# Swaps in a minibinder against juvenile hormone esterase binding protein

The target is juvenile hormone esterase binding protein from Acalyptratae.

Target sequence: MLRVINFRRTLVTSFKTKELCNNKLLLPNHRSSSNIPNPDHSNFHLDGSRSLPRLMDFPETLWPSTINTLRNWILIQFIIRPYFDREFTIKDFVYGAKQALQIISRKLLNGEFDALNGFVSKEAINELKPTIQKLSVAQRKQLEINKTDIYFAFPYQVGIIFDEEQEKIQKRWVEITMVFHVLRGLTEMRNRGEEIPWNMGSLPEYQDKVFVCNYRFKKEFTNGNVSDWTVNALNHFKPIDLVREK

Starting binder: MSKKEKIIIVAIVLPIVIALIYKLFKYGFDNDPDGWLFKRYFGKDAGKYRSRRFPQIMKLITESLVRFFLRLLE

The two are predicted to dock like this:
């Protein structure tokens, strides 16, 4: 509960800085090649510029959007709470999403794909498995995320999906894309009483320790058929790998 | 403030708020860079479901917003 309150204050502060970074990462050319896997043609080095390859074909987002934040709030207050779940709060969702990140990332590290059932959709597991099995031991260790190392997390996009089925039952889902900013070793830094520098992203000593995770959660809210949250898309990446790619 | 004055204010503000929300969401649906998500769930009909999703979202928002404003009149 106290963590949720502090997290909200962190989100507000971070919204003030998003404009400086979003334009770089939203450039179409950064991920434009649909016919060629990557612009680096060095013949076969698909991930030669990245220390951590892409886990899924899922967009890599770093910063919040003011427009999306407003849309998310409207969808929560005027659709999700009134029609789907009166008790829904974004704070409780984010708290649970941090727990899920830690659990899923540990299972990914250990290669426990059968244990991911119920947390991650079957389609996402099938897409993740070949990529994770090709990772080196060092790369696989970078997948593990401790929730206490998360210094910033926010819901990037809330989506509502309707399926006007055969006639009688309208299927309804909510998808929430979470973005987590993680500093490896943050827990130990805070135990020593150290604070994160305000210019951390500029300091070379932190650039290899900063990770970002994008997780898309989906839950069915069809009348009489409410499911649990499951992750249907995810990526773990380093912001510095995006800069090196361009 | 009299009930008549509250009703007049709501009658002016509510349509403006609905119109602003409509433009906000219309912009998002027209510029959604992740349209492939609907392809993944709905295949070749993805564009069709996106179109029907926007009117349903606006209907639900409008209904909920009207109820909120009517509650403020009480």
């Amino acid at each position: 509960m106290l963590r949720v309150i502090n997290f909200r204050r962190t989100l507000v502060t971070s919204f003030k800085t998003k404009e400086l970074c979003n334009n770089k990462l939203l450039l179409p050319n950064h991920r434009s090649s649909s016919n060629i896997p990557n612009p680096d043609h060095s013949n076969f080095h698909l991930d030669g510029s990245r220390s951590l390859p892409r886990l899924m074909d899922f967009p890599e987002t770093l910063w919040p959007s003011t427009i999306n934040t407003l849309r998310n709030w409207i969808l929560i207050q005027f659709i999700i709470r009134p029609y789907f779940d009166r008790e829904f709060t974004i704070k409780d969702f984010v708290y649970g999403a941090k727990q899920a990140l830690q659990i899923i990332s540990r299972k990914l590290l250990n290669g426990e794909f059968d244990a991911l059932n119920g947390f991650v959709s079957k389609e996402a597991i099938n897409e993740l498995k070949p990529t994770i099995q090709k990772l080196s031991v060092a790369q696989r260790k970078q997948l593990e995320i401790n929730k206490t190392d998360i210094y910033f997390a926010f819901p990037y996009q809330v989506g509502i999906i309707f399926d006007e089925e055969q006639e009688k039952i309208q299927k309804r889902w909510v998808e929430i894309t979470m973005v987590f900013h993680v500093l490896r070793g943050l827990t130990e830094m805070r135990n020593r009483g150290e604070e994160i520098p305000w210019n951390m992203g500029s300091l070379p000593e932190y650039q290899d320790k900063v990770f970002v995770c994008n997780y898309r959660f989906k839950k069915e809210f069809t009348n009489g058929n409410v499911s649990d949250w499951t992750v249907n898309a995810l990526n773990h990446f380093k912001p510095i790998d995006l800069v090196r790619e361009k | 403030m009299s009930k008549k004055e509250k009703i007049i204010i709501v009658a002016i503000v509510l349509p403006i708020v609905i119109a602003l929300i409509y433009k906000l969401f219309k912009y998002g649906f027209d510029n959604d860079p992740d349209g492939w998500l609907f392809k993944r769930y709905f295949g070749k009909d993805a564009g069709k479901y996106r179109s029907r999703r926007f009117p349903q979202i606006m209907k639900l928002i409008t209904e909920s917003l009207v109820r909120f404003f009517l509650r403020l009149l009480e």

All structures and binding outcomes here are computed, not measured.

## Step 1: Tyr49Asn and Leu60Ile

Problem: Briefly, what do the binder swaps Tyr49Asn and Leu60Ile do to predicted binding?

Solution: They impair it greatly, so the starting design remains the template, the best design so far. In binder helix 3, Leu60 nestles against target Ile79, Tyr83 and Phe162, while Tyr49 has no lasting contact. The variant cannot be placed reliably. Isoleucine, branched nearer the backbone, may fit this hydrophobic patch poorly, though either swap could be responsible.

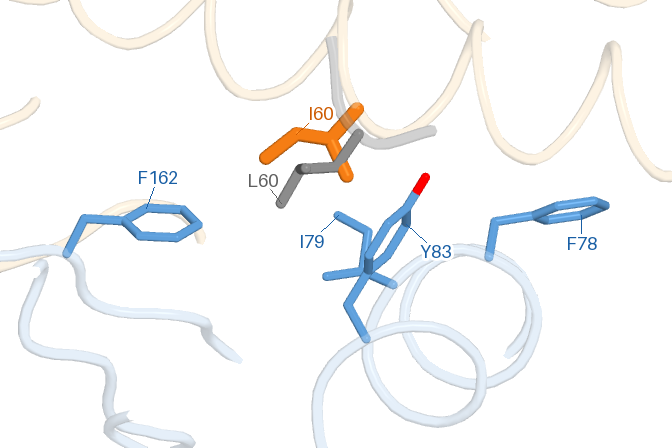
Leu60Ile, with the old side chain gray, the new one orange, and target Ile79, Tyr83 and Phe162 blue. Only one of the repeated predictions is pictured each time, with dashes for its possible hydrogen bonds; the text follows the consensus of the predictions, so the two can differ.

## Step 2: Tyr41Ser and Ile61Tyr

Problem: Should Tyr41Ser with Ile61Tyr be avoided?

Solution: Yes, predicted binding drops sharply. Binder Tyr41, in helix 2, hydrogen-bonds to target Glu175 and Asn232, and binder Ile61, in helix 3, meets target Ile74 and Ile79. No dependable complex emerges afterward. Serine may fall short of its partners, and tyrosine may crowd the isoleucines.

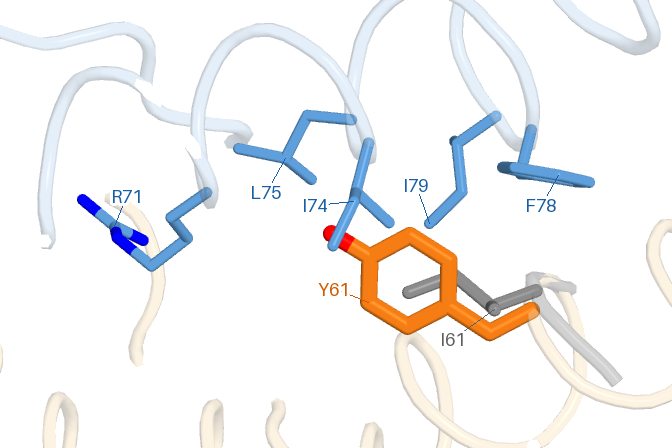
Ile61Tyr beside target Ile74, Phe78 and Ile79.

## Step 3: Leu24Val

Problem: Could you say whether Leu24Val is a favorable change?

Solution: No, it is predicted to be unfavorable. In binder helix 1, Leu24 touches target Leu70 and Arg71, with a backbone hydrogen bond to the latter. Valine keeps both neighbors and adds target Ile67, but the binder shifts and the bond disappears, perhaps because the shorter side chain seats the helix differently.

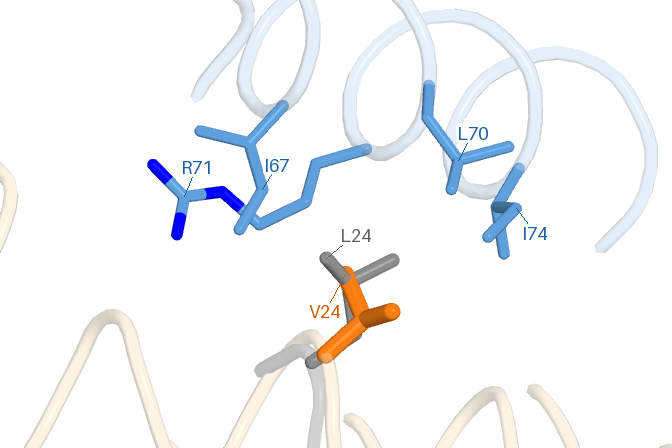
Leu24Val among target Ile67, Leu70 and Arg71.

## Step 4: Leu37Met and Ser64Ala

Problem: A quick check on Leu37Met with Ser64Ala: gain, loss or wash?

Solution: A large predicted loss. Binder Leu37 rests against target Arg216, while binder Ser64 touches target Phe78 and hydrogen-bonds to its backbone. The variant's placement is uncertain. Alanine lacks serine's hydroxyl, a plausible cost that cannot be separated from methionine's effect.

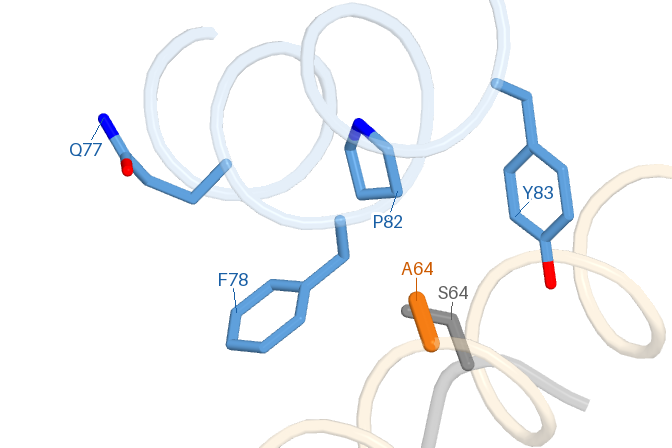
Ser64Ala near target Phe78, Pro82 and Tyr83.

## Step 5: Tyr41Phe and Leu60Arg

Problem: Give a verdict on Tyr41Phe with Leu60Arg: tighter, looser or the same?

Solution: Much looser, as modelled, with no trustworthy bound arrangement. Phenylalanine lacks the hydroxyl for bonding to target Glu175 and Asn232, and arginine brings charge to where leucine meets target Ile79 and Phe162. Either could hurt.

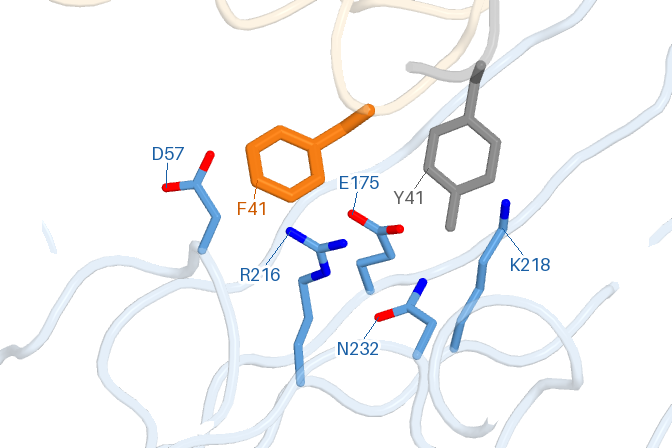
Tyr41Phe overlaid on the template's pose, near target Glu175 and Asn232.

## Step 6: Gly28Glu and Arg40Glu

Problem: Briefly, how do Gly28Glu and Arg40Glu affect predicted binding?

Solution: Hardly at all, so the template stays. Binder Gly28 only grazes target Arg71, whereas Glu28 lies against target Ile67 and Arg71. The binder shifts, and its residue 40 trades a salt bridge with target Glu127 for one with target Arg216. Having both charges nearby may make the reversal tolerable.

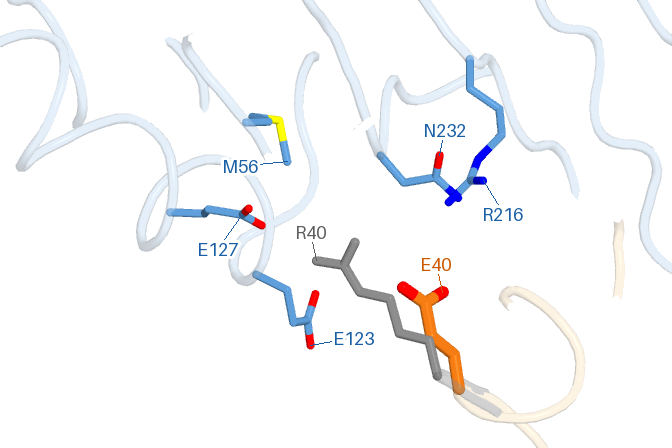
Arg40Glu with target Glu127 and Arg216.

## Step 7: Leu65Pro and Arg67Gln

Problem: Should Leu65Pro with Arg67Gln be avoided?

Solution: Yes, computed binding falls steeply. In the template, Leu65 contacts target Phe78 and Arg67 hydrogen-bonds to target Tyr83. The variant finds no convincing fit. Proline probably distorts helix 3, and glutamine has less reach than arginine.

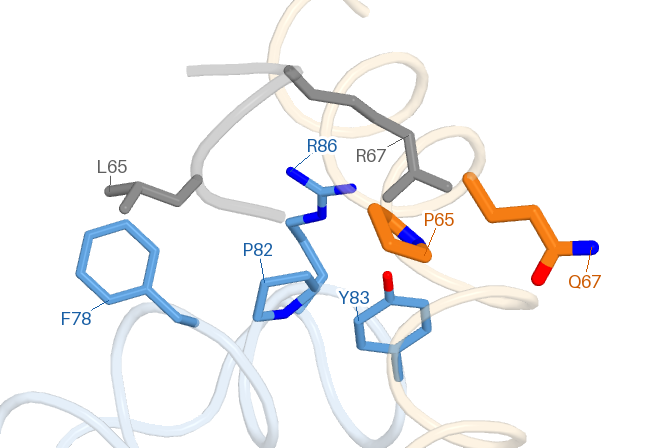
Leu65Pro and Arg67Gln overlaid on the template's pose, by target Phe78 and Tyr83.

## Step 8: Ile21Tyr and Arg52Lys

Problem: Would you say Ile21Tyr with Arg52Lys is favorable?

Solution: No, the prediction is unfavorable. Binder Ile21 sits against target Ile74, which tyrosine only brushes in the shifted complex. Binder Lys52 still touches target Glu164 but lacks arginine's salt bridge. Both losses may contribute.

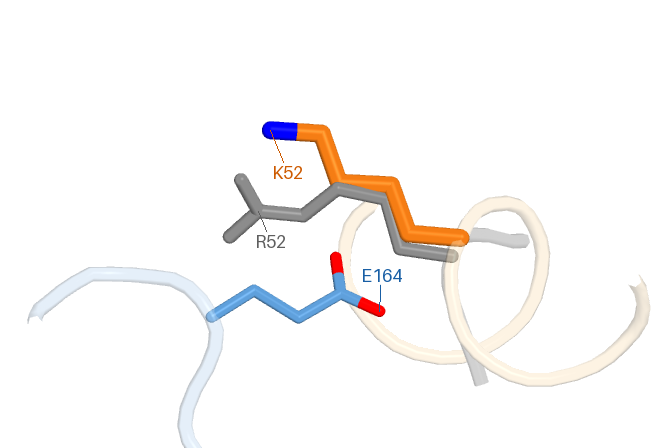
Arg52Lys beside target Glu164.

## Step 9: Leu37Val and Arg40Tyr

Problem: Are Leu37Val and Arg40Tyr a gain, a loss or a wash?

Solution: A heavy predicted loss, leaving the binder's position unresolved. Tyrosine cannot reproduce the salt bridge to target Glu127, and valine may be too short to match leucine's contact with target Arg216.

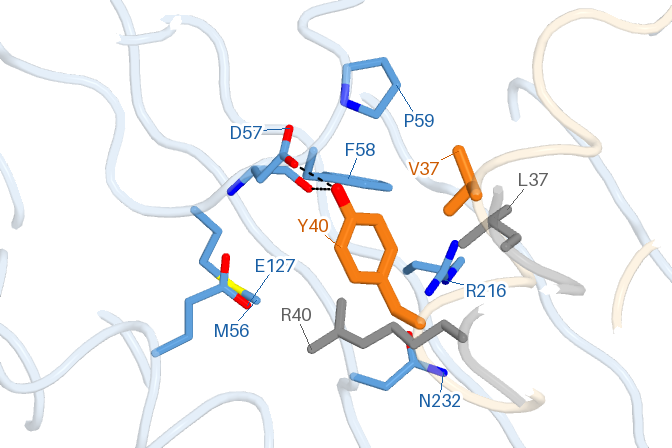
Arg40Tyr and Leu37Val near target Glu127 and Arg216.

## Step 10: Leu60Arg and Phe68Asn

Problem: What is the verdict on Leu60Arg with Phe68Asn: tighter, looser or the same?

Solution: Far looser in the prediction, with no reliable complex. Binder Phe68 only skims target Phe78, whereas binder Leu60 lies against target Ile79, Tyr83 and Phe162. Together with step 5, this casts suspicion on arginine in that patch, although neither step isolates it.

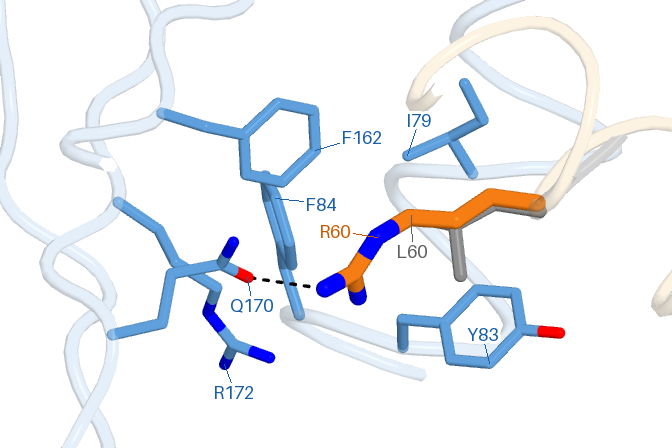
Leu60Arg among target Ile79, Tyr83 and Phe162.

## Step 11: Arg53Asn and Phe68Met

Problem: In brief, what do Arg53Asn and Phe68Met do to predicted binding?

Solution: They improve it, and both enter the template. Binder Arg53 hydrogen-bonds to the backbone of target Ile160, while asparagine instead settles against target Phe162. Methionine, perhaps through flexibility, makes fuller contact with target Phe78. The binder moves, bringing its Tyr49 against target Arg71 and Gln157 and giving its Arg50 a backbone hydrogen bond to that glutamine. Neither swap can take sole credit.

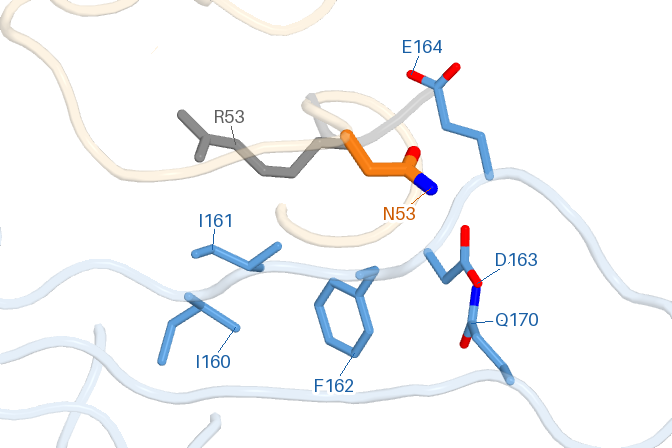
Arg53Asn beside target Ile160 and Phe162.

## Step 12: Ile21Leu and Ile61Arg

Problem: Should Ile21Leu with Ile61Arg be avoided?

Solution: Yes, expected binding plunges, and no clear placement remains. Both binder isoleucines touch target Ile74, and Ile61 also meets target Phe78 and Ile79. Burying a charge there seems costlier than switching to leucine, though the effects are not separated.

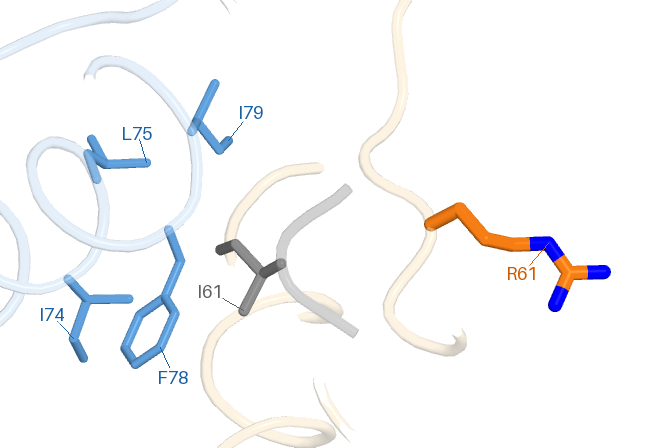
Ile61Arg overlaid on the template's pose, among target Ile74, Phe78 and Ile79.

## Step 13: Ile57Arg and Ile61Val

Problem: Could you say whether Ile57Arg with Ile61Val is favorable?

Solution: No, it is modelled as strongly unfavorable, without a credible bound position. Binder Ile57 covers target Ile79 and Phe162, a nonpolar surface probably ill suited to arginine. Valine may also leave a gap in the neighboring packing.

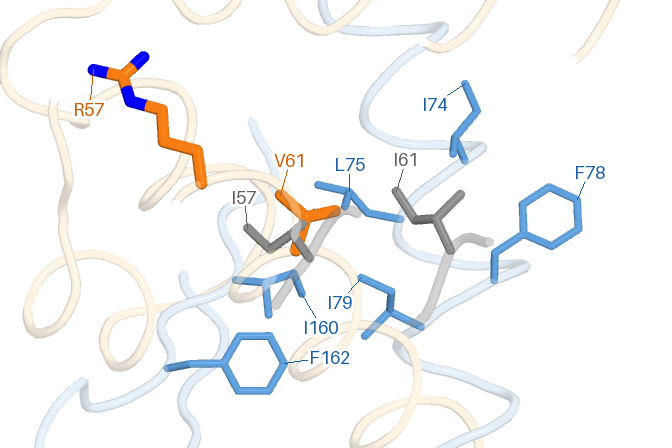
Ile57Arg and Ile61Val overlaid on the template's pose, by target Ile74, Ile79 and Phe162.

## Step 14: Gly28Tyr

Problem: A quick check on Gly28Tyr: gain, loss or wash?

Solution: A predicted gain, and it joins the template. Glycine scarcely reaches target Arg71, but tyrosine lies against target Asn68 and Arg71 and hydrogen-bonds to target Gln157. Its ring and hydroxyl likely exploit unused surface. As the binder shifts, its Asp34 bonds with target Arg71 and Gln157 and its Trp36 meets target Arg216, while its Leu24 and Tyr49 release target Arg71.

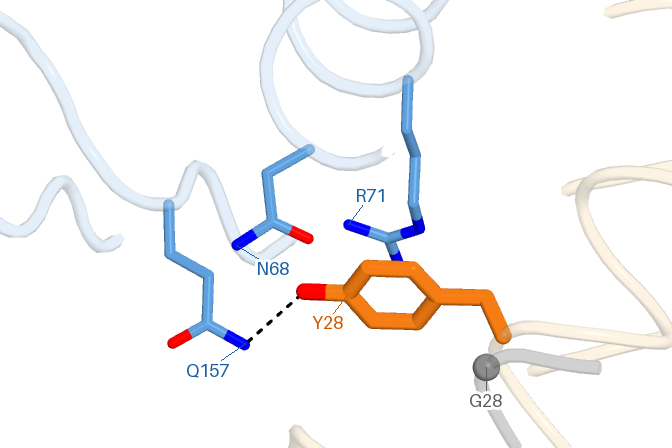
Gly28Tyr with target Asn68, Arg71 and Gln157.

## Step 15: Asp34Phe and Ile61Thr

Problem: Give a verdict on Asp34Phe with Ile61Thr: tighter, looser or the same?

Solution: Much looser by prediction, with no settled arrangement. Phenylalanine in this binder loop cannot keep aspartate's salt bridge to target Arg71 or hydrogen bond to target Gln157. Small, polar threonine may also cover target Ile74, Phe78 and Ile79 poorly.

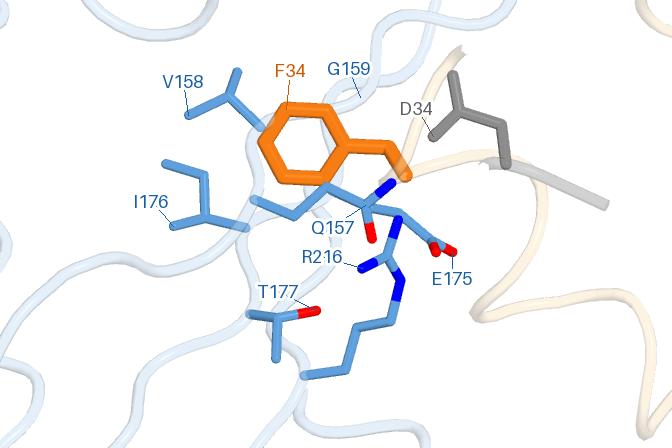
Asp34Phe overlaid on the template's pose, near target Gln157 and Gly159.

## Step 16: Trp36Glu and Tyr41Arg

Problem: Briefly, how do Trp36Glu and Tyr41Arg affect predicted binding?

Solution: They improve it, and the template takes both. Binder Trp36 touches target Phe58 and Arg216, whereas glutamate salt-bridges to that arginine and meets target Pro59. At binder position 41, a hydrogen bond to target Glu175 becomes a salt bridge, and arginine lies along target Ile161 and Trp173, though near the like charge of target Lys218. Binder Arg40 gains a bond to the backbone of target Asp57, while binder Asp34 loses both its bonds. Charge pairing plausibly outweighs the costs.

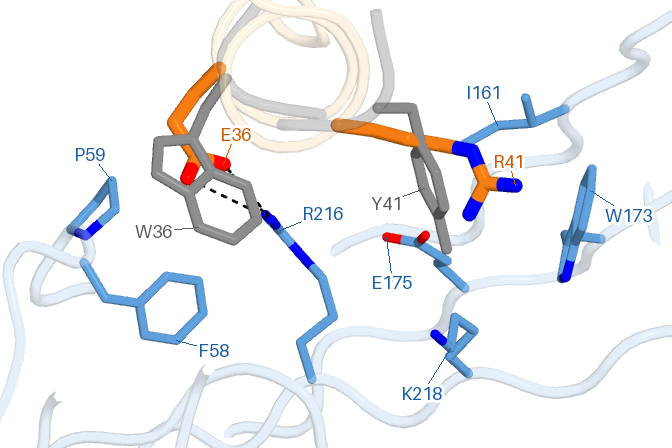
Tyr41Arg and Trp36Glu with target Glu175, Arg216 and Lys218.

## Step 17: Arg41Tyr and Asn53Arg

Problem: Should Arg41Tyr with Asn53Arg be avoided?

Solution: Yes, modelled binding drops greatly. Tyrosine replaces the salt bridge to target Glu175 with hydrogen bonds to it and target Lys218. Binder Asn53, by now bonded to the backbone of target Ile160 and Phe162, gives way to an arginine that salt-bridges to target Glu164. Among other rearrangements, binder Tyr28 loses its bond to target Gln157. The new contacts apparently fail to compensate.

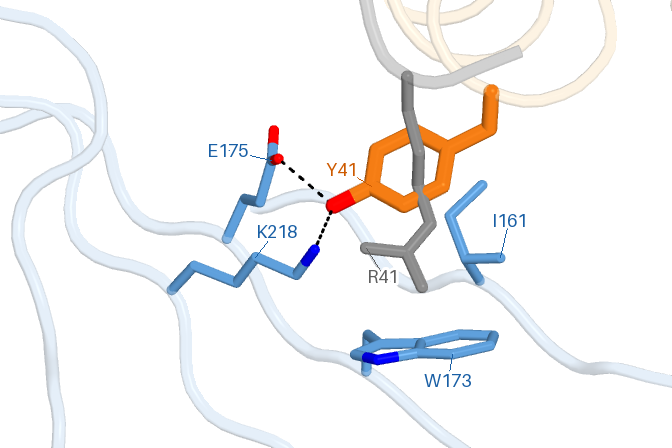
Arg41Tyr beside target Ile161, Glu175 and Lys218.

## Step 18: Leu60Met and Leu65Asp

Problem: Would you call Leu60Met with Leu65Asp favorable?

Solution: No, it is predicted to be very unfavorable, with no secure placement. Aspartate puts a charge where leucine meets target Phe78, and methionine may fit target Ile79, Tyr83 and Phe162 less snugly.

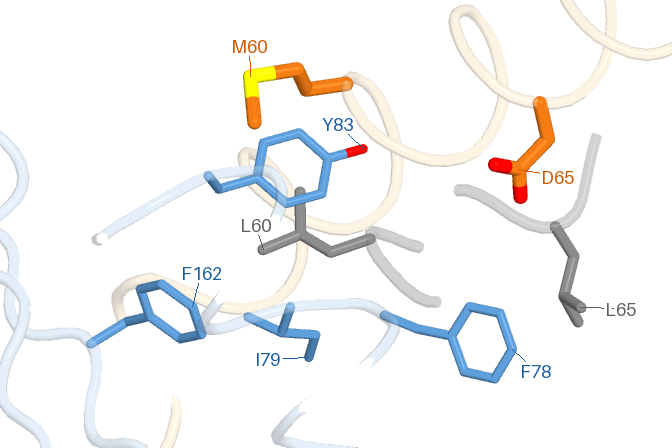
Leu60Met and Leu65Asp overlaid on the template's pose, by target Phe78, Tyr83 and Phe162.

## The resulting design

The best design comes from step 16. It carries Gly28Tyr, Trp36Glu, Tyr41Arg, Arg53Asn and Phe68Met, and is predicted to bind far better than the start, with a confidently modelled interface.

Final binder: MSKKEKIIIVAIVLPIVIALIYKLFKYYFDNDPDGELFKRRFGKDAGKYRSRNFPQIMKLITESLVRMFLRLLE

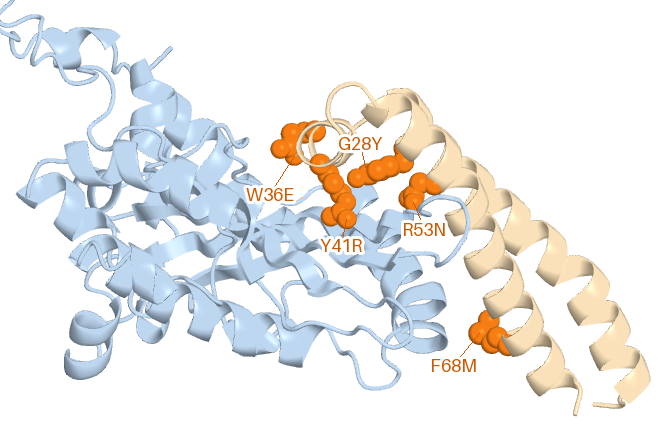
The final complex, with the target pale blue, the binder pale orange and the changed side chains as orange spheres.

## What this target wants

The predictions favor hydrophobic side chains at binder positions 21, 24, 25, 57, 60, 61, 65 and 68, covering the target surface around Leu70, Ile74, Phe78, Ile79 and Phe162. Single swaps support leucine over valine at 24 and tyrosine over glycine at 28.

Around this core, they favor complementary charges, with binder Glu36, Arg40 and Arg41 facing target Arg216, Glu127 and Glu175, respectively. Short polar side chains, binder Asn53 and Ser64, bond to the target's backbone.

They argue against charge at binder positions 57, 60, 61 and 65, proline in helix 3, and even conservative replacements of binder Leu60 or Ile61. These warnings rest on paired swaps, so each residue's share remains an inference.